# Mutating a nanobody against the ALOXE3 PLAT domain

The target was the PLAT domain of human hydroperoxide isomerase ALOXE3.

Target sequence: AVYRLCVTTGPYLRAGTLDNISVTLVGTCGESPKQRLDRMGRDFAPGSVQKYKVRCTAELGELLLLRVHKERYAFFRKDSWYCSRICVTEPDGSVSHFPCYQWIEGYCTVELRPGTAR

Starting nanobody, numbered sequentially rather than by an antibody scheme: EVQVVESGGGLVQPGGSLRLSCAASGFTFTDSYTIIAWYRQAPGNQHERVAIINTDGRTHYRDSVKGRFTISRDNAKNTGYLQMNSLKSEDTAVYYCATILWDPDDPNFKSWYWGQGTQVTVSS

Computed backbone of the complex, before any changes:
Amino acid sequence: AVYRLCVTTGPYLRAGTLDNISVTLVGTCGESPKQRLDRMGRDFAPGSVQKYKVRCTAELGELLLLRVHKERYAFFRKDSWYCSRICVTEPDGSVSHFPCYQWIEGYCTVELRPGTAR
Amino acid sequence: EVQVVESGGGLVQPGGSLRLSCAASGFTFTDSYTIIAWYRQAPGNQHERVAIINTDGRTHYRDSVKGRFTISRDNAKNTGYLQMNSLKSEDTAVYYCATILWDPDDPNFKSWYWGQGTQVTVSS
């Protein structure tokens, strides 16, 4: 099963991150693998909207949480990321919205709940 | 006002060389923790990161350019460089310099500044 993510970084000069960003999708029927979101592009630059895929061996059911992991990448200094939202297109085409609208600071893991995008 | 300006692009034959420059103004490399990064975008493609250099000179390169491209910086001149050797047709793109500047008062925050781009064309 393939889940498609659309990640929106805030438009502020300081919003972006150079840290390693990974996600875990948590559903009623299981969790996705921890999936690194990186293809050596403008990943998480200020104002960016980037698309990623998360492949699972089985469908996850109804999505309950999206876990966002912000971790060290190589020799880069840690930073803070303003994530606006993450949208997930499920294998059946339905869309789950995970508003964030917060600074994710340093190295940490944040759990996002489903909601309406702002 | 912070500005970043690229120069040095042009038309070159396969196997040739070019040196791109990235001149920054409105802040100084010597007074701040900075990353200089070169990105490129060919028509119809997304931007891709080519090379990065941080304040202490450590570098990281995209696999497709390792051994051919060398990123450098001259902090006294507030300028970054990308030396491109053994150029191939797939290197044809608009090249952008990004300067990423950490806030000296709060090192968890940084600002991104981009230039307008300089065209590199590799054709026989």
């Amino acid at each position: 099963a393939v889940y498609r993510l659309c990640v929106t970084t805030g438009p502020y000069l300081r919003a972006g991150t150079l840290d390693n960003i990974s996600v875990t999708l948590v559903g009623t029927c299981g969790e996705s693998p921890k999936q690194r979101l990186d293809r050596m592009g403008r990943d998480f630059a200020p104002g960016s909207v980037q698309k990623y895929k998360v492949r699972c061996t089985a469908e996850l059911g109804e999505l309950l949480l999206l876990r966002v992991h912000k971790e060290r990448y190589a020799f880069f200094r840690k930073d803070s990321w303003y994530c606006s939202r993450i949208c997930v297109t499920e294998p059946d085409g339905s869309v789950s919205h995970f508003p964030c609208y917060q600074w994710i600071e340093g190295y940490c893991t944040v759990e996002l709940r489903p909601g309406t995008a702002r | 006002e912070v500005q970043v300006v690229e120069s040095g692009g042009g038309l070159v034959q396969p196997g040739g060389s070019l040196r791109l420059s990235c001149a920054a103004s409105g802040f100084t490399f010597t007074d701040s923790y900075t990353i200089i990064a070169w990105y490129r975008q060919a028509p119809g493609n997304q931007h891709e990161r080519v090379a990065i250099i941080n304040t202490d000179g450590r570098t990281h390169y995209r696999d497709s350019v390792k051994g051919r491209f060398t990123i450098s910086r001259d902090n006294a001149k507030n300028t970054g460089y990308l030396q491109m050797n053994s150029l191939k047709s797939e290197d044809t793109a608009v090249y952008y310099c990004a300067t990423i500047l950490w806030d000296p008062d709060d090192p968890n925050f940084k600002s991104w500044y981009w230039g307008q781009g300089t065209q590199v064309t590799v054709s026989s």

All structures and binding outcomes here were computed predictions, untested by experiment.

## Mutant 1

In the model, glutamate in place of Pro107 left the binder about as sticky toward the target as before. Proline had only grazed the target's Arg77 and Lys78, whereas glutamate reached from CDR3 to form a salt bridge with Arg77. Some packing on target Met40 and Leu18 disappeared, perhaps offsetting that gain. The starting design remained the baseline.

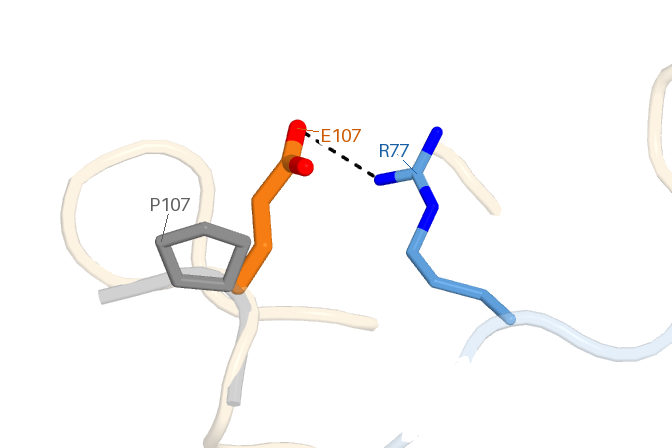
Glutamate in place of Pro107 beside target Arg77, with the old side chain gray, the new one orange and the target blue. The close-ups each come from a single predicted structure, whose polar contacts are dashed; the description keeps to bonds found in a majority of the models.

## Mutant 2

The variant with isoleucine in place of Asn108 was predicted to gain affinity. This CDR3 position kept its backbone hydrogen bonds to target Ser80 and now also packed against target Lys78 and Asp79. Even charged residues offer nonpolar carbon surface, which isoleucine probably covered better than asparagine did. This mutant became the baseline.

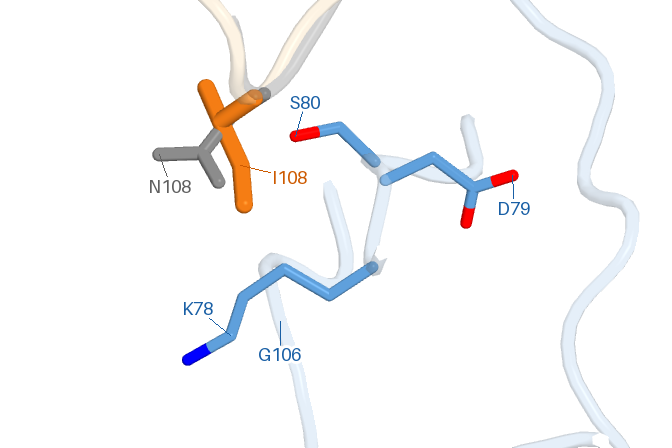
Isoleucine in place of Asn108, with target Lys78, Asp79, Ser80 and Gly106.

## Mutant 3

For phenylalanine in place of Ile52, tyrosine in place of Arg58 and tryptophan in place of Lys110, computed binding was far weaker. The two CDR2 residues had rested on target Phe76 and Phe75, while the CDR3 lysine had hydrogen-bonded to the target backbone at Arg14, Gly16 and Ser80. Three new rings may have crowded the interface, but no reliable complex emerged to confirm that.

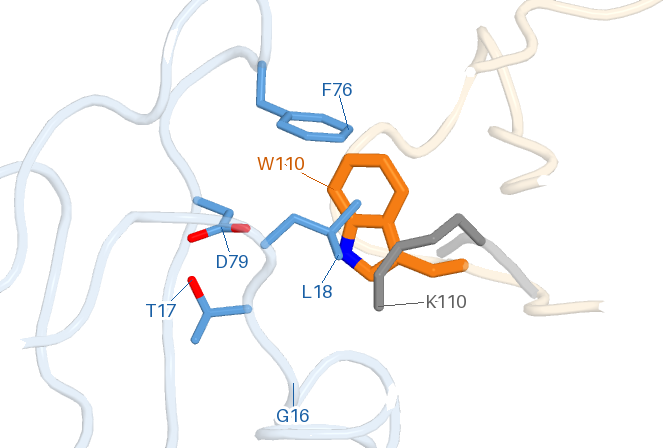
Tryptophan in place of Lys110 near target Gly16, Leu18 and Asp79, with the old binder overlaid on the new pose.

## Mutant 4

The binder received tyrosine in place of Ile108, and a large predicted impairment followed. Isoleucine had fitted against target Lys78 and Asp79, whereas the mutant could not be placed with confidence. Because this mutation came alone, it suggested that the site suited a compact aliphatic side chain better than a long aromatic one.

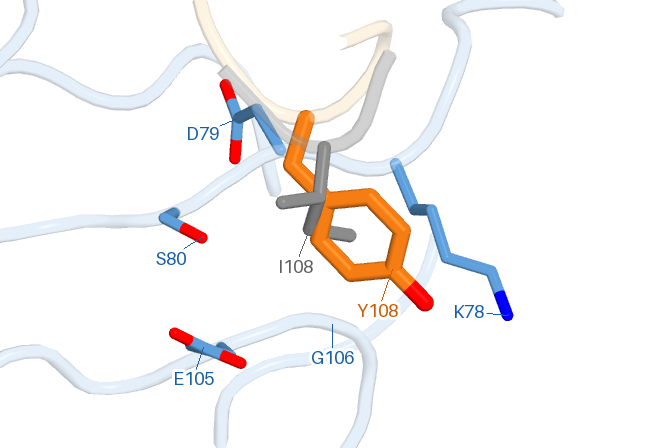
Tyrosine in place of Ile108, with target Lys78, Asp79, Ser80 and Glu105.

## Mutant 5

As modelled, aspartate in place of Asn54, arginine in place of Phe109 and aspartate in place of Ser111 made the binder less sticky. Binder Asp54 still touched target Phe75. Binder Arg109 kept the packing on target Arg14, Ser80 and Trp103, adding a hydrogen bond to Ser80 and a salt bridge to target Glu105, while binder Asp111 paired with Arg14. These contacts did not explain the loss, though stripping water from new charges can cost more than salt bridges repay.

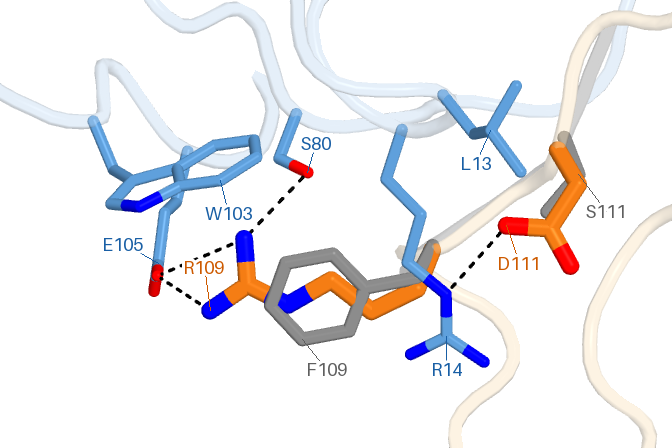
Arginine in place of Phe109 and aspartate in place of Ser111, with target Leu13, Arg14, Ser80, Trp103 and Glu105.

## Mutant 6

The variant with aspartate in place of Gly57 and threonine in place of Ile108 was expected to lose much of its affinity. No dependable pose was found. Threonine offered less nonpolar surface for target Lys78 and Asp79, while the glycine, despite having no steady target contact, may have helped CDR2 turn. Either mutation could have been responsible.

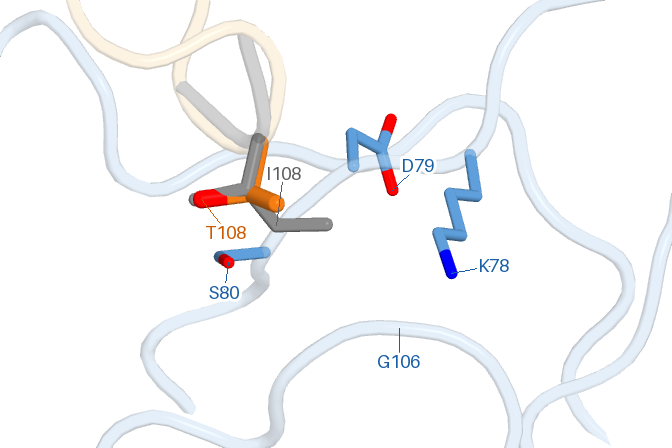
Threonine in place of Ile108, with target Lys78, Asp79, Ser80 and Gly106.

## Mutant 7

With tyrosine in place of Ile35, histidine in place of Lys110 and methionine in place of Ser111, computed binding was tighter. In CDR1, tyrosine retained the packing on target Leu18 and Phe76 and added a hydrogen bond to the backbone of target Arg77, something isoleucine's side chain could not offer. Histidine traded lysine's hydrogen bonds with the target backbone for one to target Asp79. Methionine extended serine's contact with target Leu13 to neighbouring Arg14. All three entered the baseline, their separate contributions unresolved.

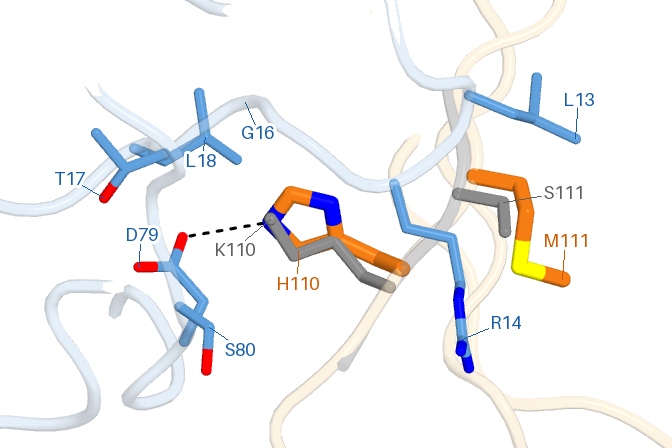
Histidine in place of Lys110 and methionine in place of Ser111, with target Leu13, Arg14, Gly16 and Asp79.

## Mutant 8

The binder took isoleucine in place of Tyr35, tyrosine in place of Ile108 and asparagine in place of Met111. Predicted binding was severely impaired, and the pose was uncertain. Tyrosine at 108 had already been harmful alone, but removing the hydroxyl that bonded to target Arg77 and the methionine that covered target Leu13 and Arg14 may have added to the damage.

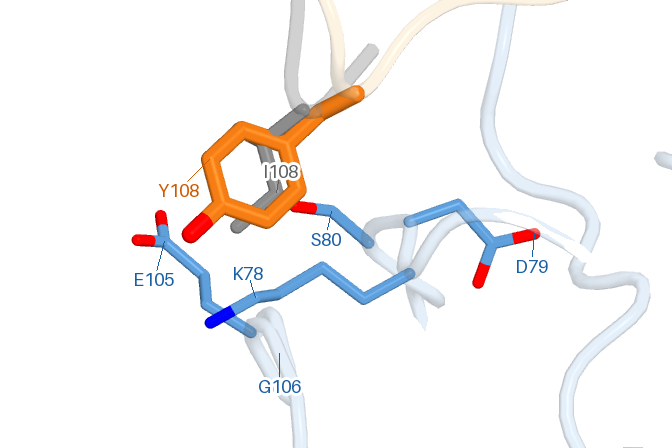
Tyrosine in place of Ile108, with target Lys78, Asp79, Ser80 and Glu105.

## Mutant 9

In the prediction, isoleucine in place of Tyr35, glycine in place of His60 and serine in place of Met111 rendered the binder far less sticky. The CDR2 histidine had leaned on target Met40 and Phe75. All three replacements were smaller, so lost packing was a plausible cause, although the new complex was too uncertain to interpret.

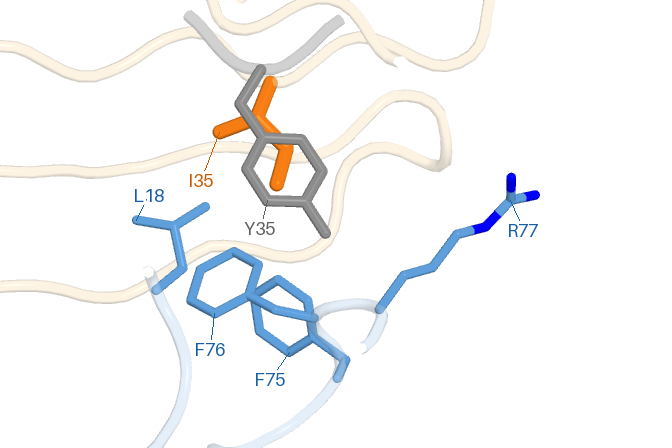
Isoleucine in place of Tyr35, with target Leu18, Phe75, Phe76 and Arg77.

## Mutant 10

The variant with aspartate in place of Tyr33 and tryptophan in place of Met111 was predicted to keep roughly the baseline's affinity. In CDR1, packing on target Arg77 gave way to a salt bridge with it. Tryptophan covered target Leu13 and Arg14 as methionine had, suggesting room for bulk there. Neither mutation was carried forward.

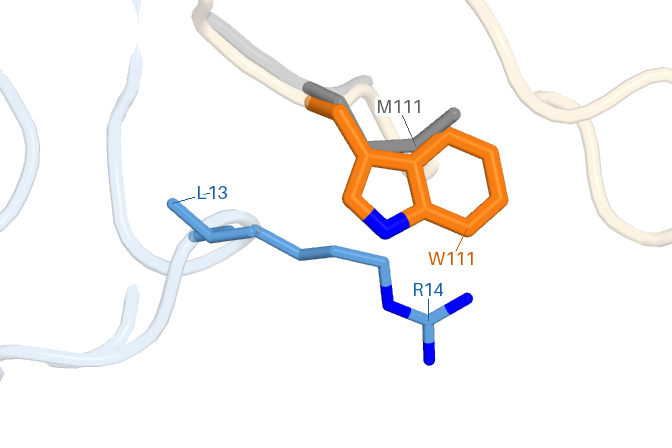
Tryptophan in place of Met111, with target Leu13 and Arg14.

## Mutant 11

For glutamate in place of Tyr35, the computation gave far weaker binding. Tyrosine had lain against target Leu18 and Phe76 while bonding to the backbone of target Arg77. Glutamate yielded no trustworthy pose, probably because a charged carboxylate was a poor substitute for a ring on this hydrophobic patch.

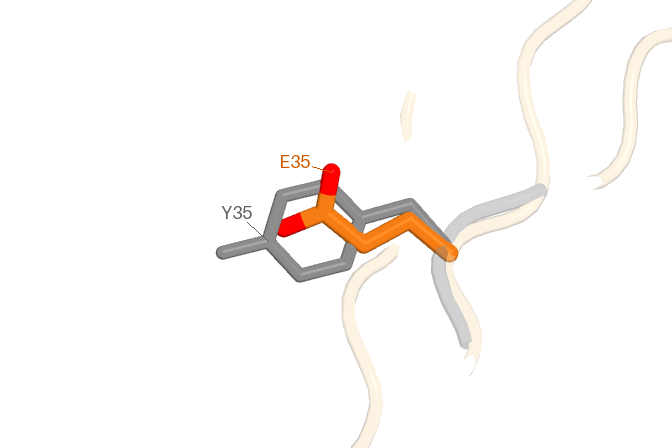
Glutamate in place of Tyr35, with the old binder overlaid on the new pose and no target residue drawn.

## Mutant 12

The binder was given tyrosine in place of Trp102, tryptophan in place of Asp103 and histidine in place of Ile108. A large impairment was predicted, with no convincing placement on the target. These CDR3 residues had supplied, respectively, packing on target Arg77, a salt bridge to target Arg14 and packing around target Lys78. The loss could not be traced to any one mutation.

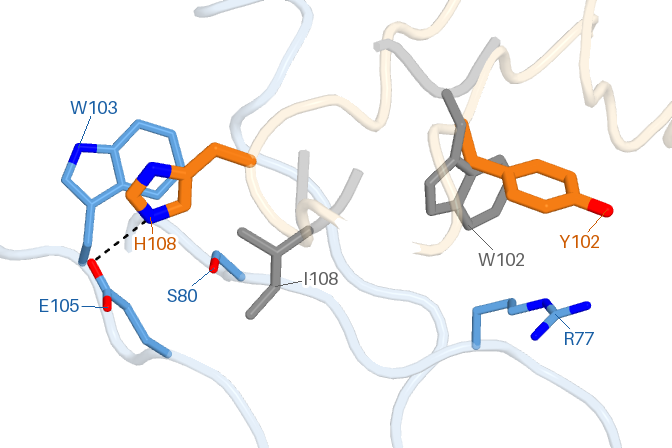
Histidine in place of Ile108 and tyrosine in place of Trp102 near target Arg77, Ser80, Trp103 and Glu105, with the old binder overlaid on the new pose.

## Mutant 13

In the model, isoleucine in place of His60 and glutamine in place of Trp102 made the binder far stickier. Where histidine had touched target Met40 and Phe75, isoleucine lay against both Phe75 and Phe76, a natural pairing of hydrophobic surfaces. Glutamine replaced tryptophan's packing on target Arg77 with a hydrogen bond. Binder Tyr35 also reached Phe75, and binder Ile52 reached target Leu18, suggesting a closer fit across the patch. Neither mutation was tested alone, and both joined the baseline.

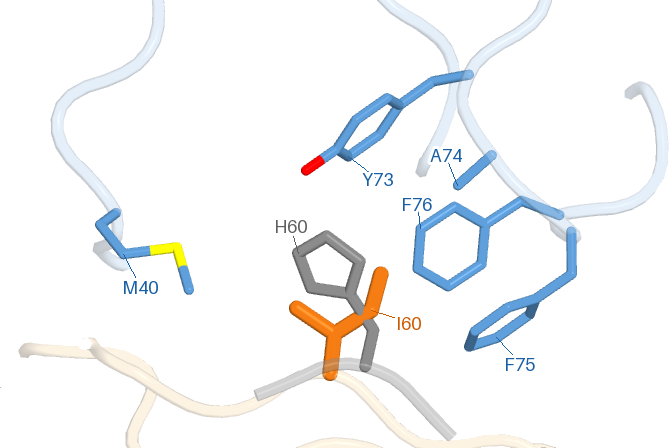
Isoleucine in place of His60, with target Met40, Tyr73, Phe75 and Phe76.

## Mutant 14

The variant with phenylalanine in place of Arg58, tyrosine in place of Gln102 and leucine in place of Met111 was expected to lose affinity heavily. Phenylalanine spread from target Phe75 onto Ala74 and Phe76, but binder Tyr35, Asn54 and Ile60 all lost touch with Phe75. Tyrosine met target Arg77 without glutamine's hydrogen bond, and leucine no longer reached target Leu13. One residue's extra packing may have come at its neighbours' expense.

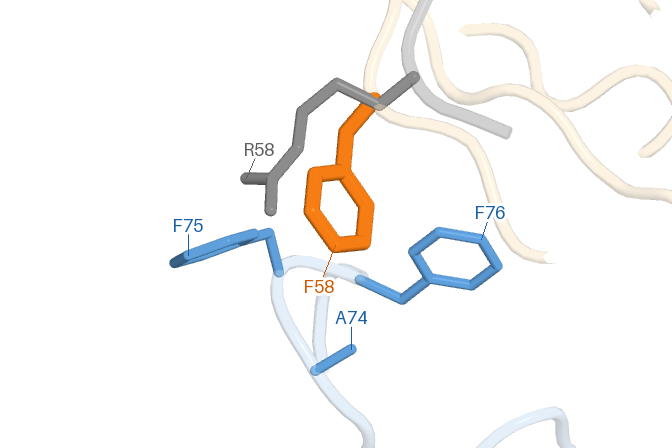
Phenylalanine in place of Arg58, with target Ala74, Phe75 and Phe76.

## Mutant 15

With isoleucine in place of Tyr35, tryptophan in place of Gln102 and lysine in place of His110, computed binding was much weaker. These reversions removed the hydrogen bonds from binder positions 35 and 102 to target Arg77 and left position 35 touching only target Phe76. Lysine formed a salt bridge with target Asp79, but binder Asp103 lost its own with target Arg14. The result supported the three baseline residues as a group.

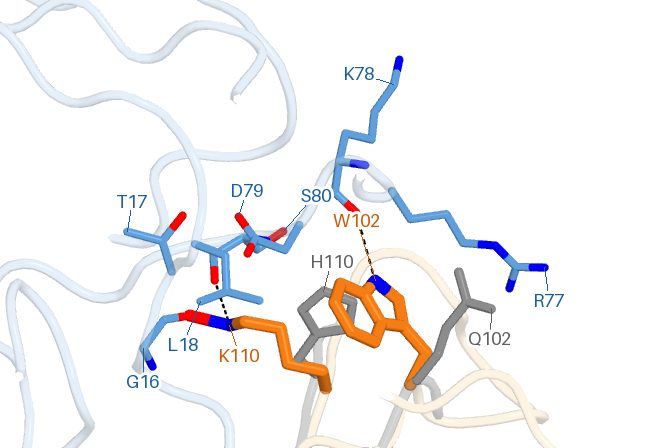
Lysine in place of His110 and tryptophan in place of Gln102, with target Gly16, Leu18, Arg77 and Asp79.

## Mutant 16

The binder received asparagine in place of Asp106, tyrosine in place of Ile108 and serine in place of Met111. Predicted binding fell sharply. Position 106 made no lasting target contact either way, and tyrosine kept isoleucine's contacts. Serine exchanged packing on target Arg14 for a hydrogen bond, while binder Gln102 lost its bond to target Arg77. These modest shifts did not fully explain so large a drop.

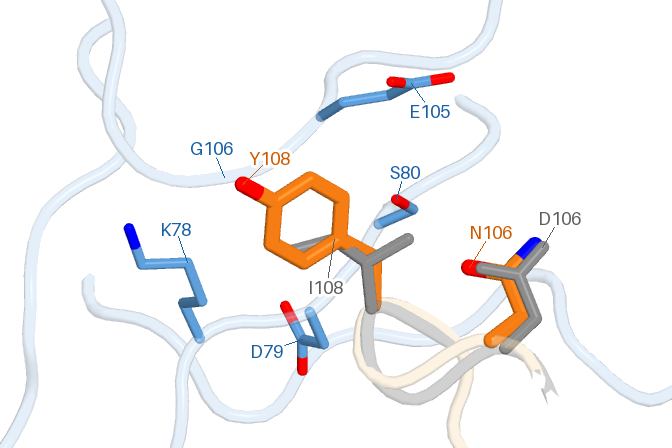
Tyrosine in place of Ile108 and asparagine in place of Asp106, with target Lys78, Asp79, Ser80 and Glu105.

## Mutant 17

As modelled, tyrosine in place of Ile108, methionine in place of Phe109 and aspartate in place of Met111 left the binder less sticky. Position 108 lost part of its hydrogen bonding to target Ser80, while methionine kept phenylalanine's partners. Aspartate swapped packing on target Arg14 for a salt bridge, which, as in mutant 5, came with no overall gain.

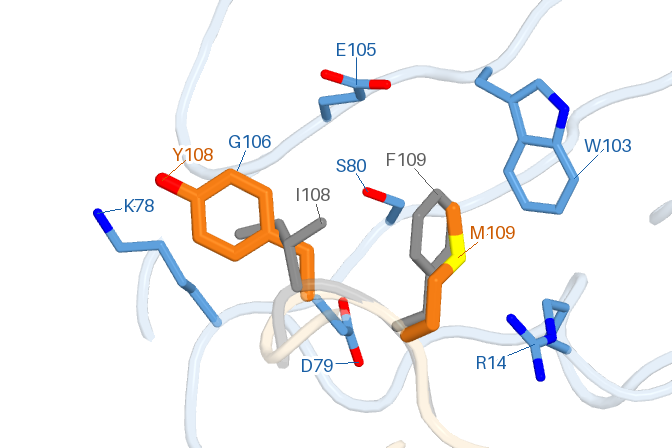
Tyrosine in place of Ile108 and methionine in place of Phe109, with target Arg14, Lys78, Ser80 and Trp103.

## What the predictions favored

Mutant 13 was the best design, with a confidently modelled interface and far better predicted binding than the start. It carried Tyr35, Ile60, Gln102, Ile108, His110 and Met111.

Final sequence: EVQVVESGGGLVQPGGSLRLSCAASGFTFTDSYTYIAWYRQAPGNQHERVAIINTDGRTIYRDSVKGRFTISRDNAKNTGYLQMNSLKSEDTAVYYCATILQDPDDPIFHMWYWGQGTQVTVSS

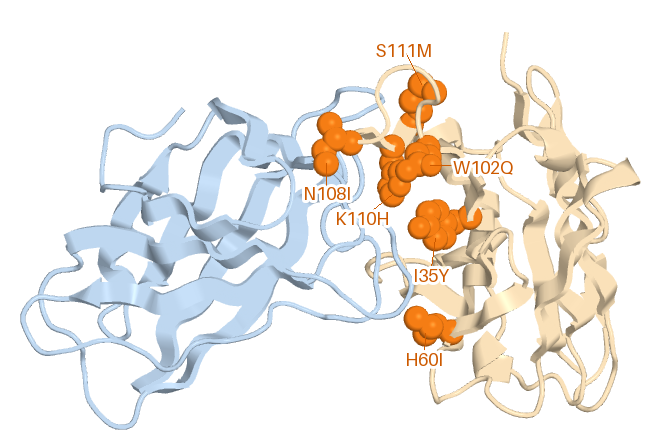
The whole final complex, with the target pale blue, the binder pale orange and side chains that differ from the start as orange spheres.

The predictions favored nonpolar cover for the target's Leu18, Phe75 and Phe76, supplied by binder Ile52, Ile60 and Tyr35, whose hydroxyl also reached the target backbone. In CDR3, the clearest preference was compact, hydrophobic Ile108 against target Lys78 and Asp79. Combined mutations supported neutral hydrogen-bonding side chains at binder positions 102 and 110, facing target Arg77 and Asp79, and a long nonpolar one at 111, across target Leu13 and Arg14. Binder Asp103 and Phe109 stayed beside Arg14, though neither was tested alone.

The predictions argued most directly against glutamate at 35 and tyrosine at 108 and, less certainly, against extra aromatic rings in CDR2. No mutant that introduced a salt bridge improved on its baseline, so the models appeared to favor close packing and well-placed hydrogen bonds over added charge.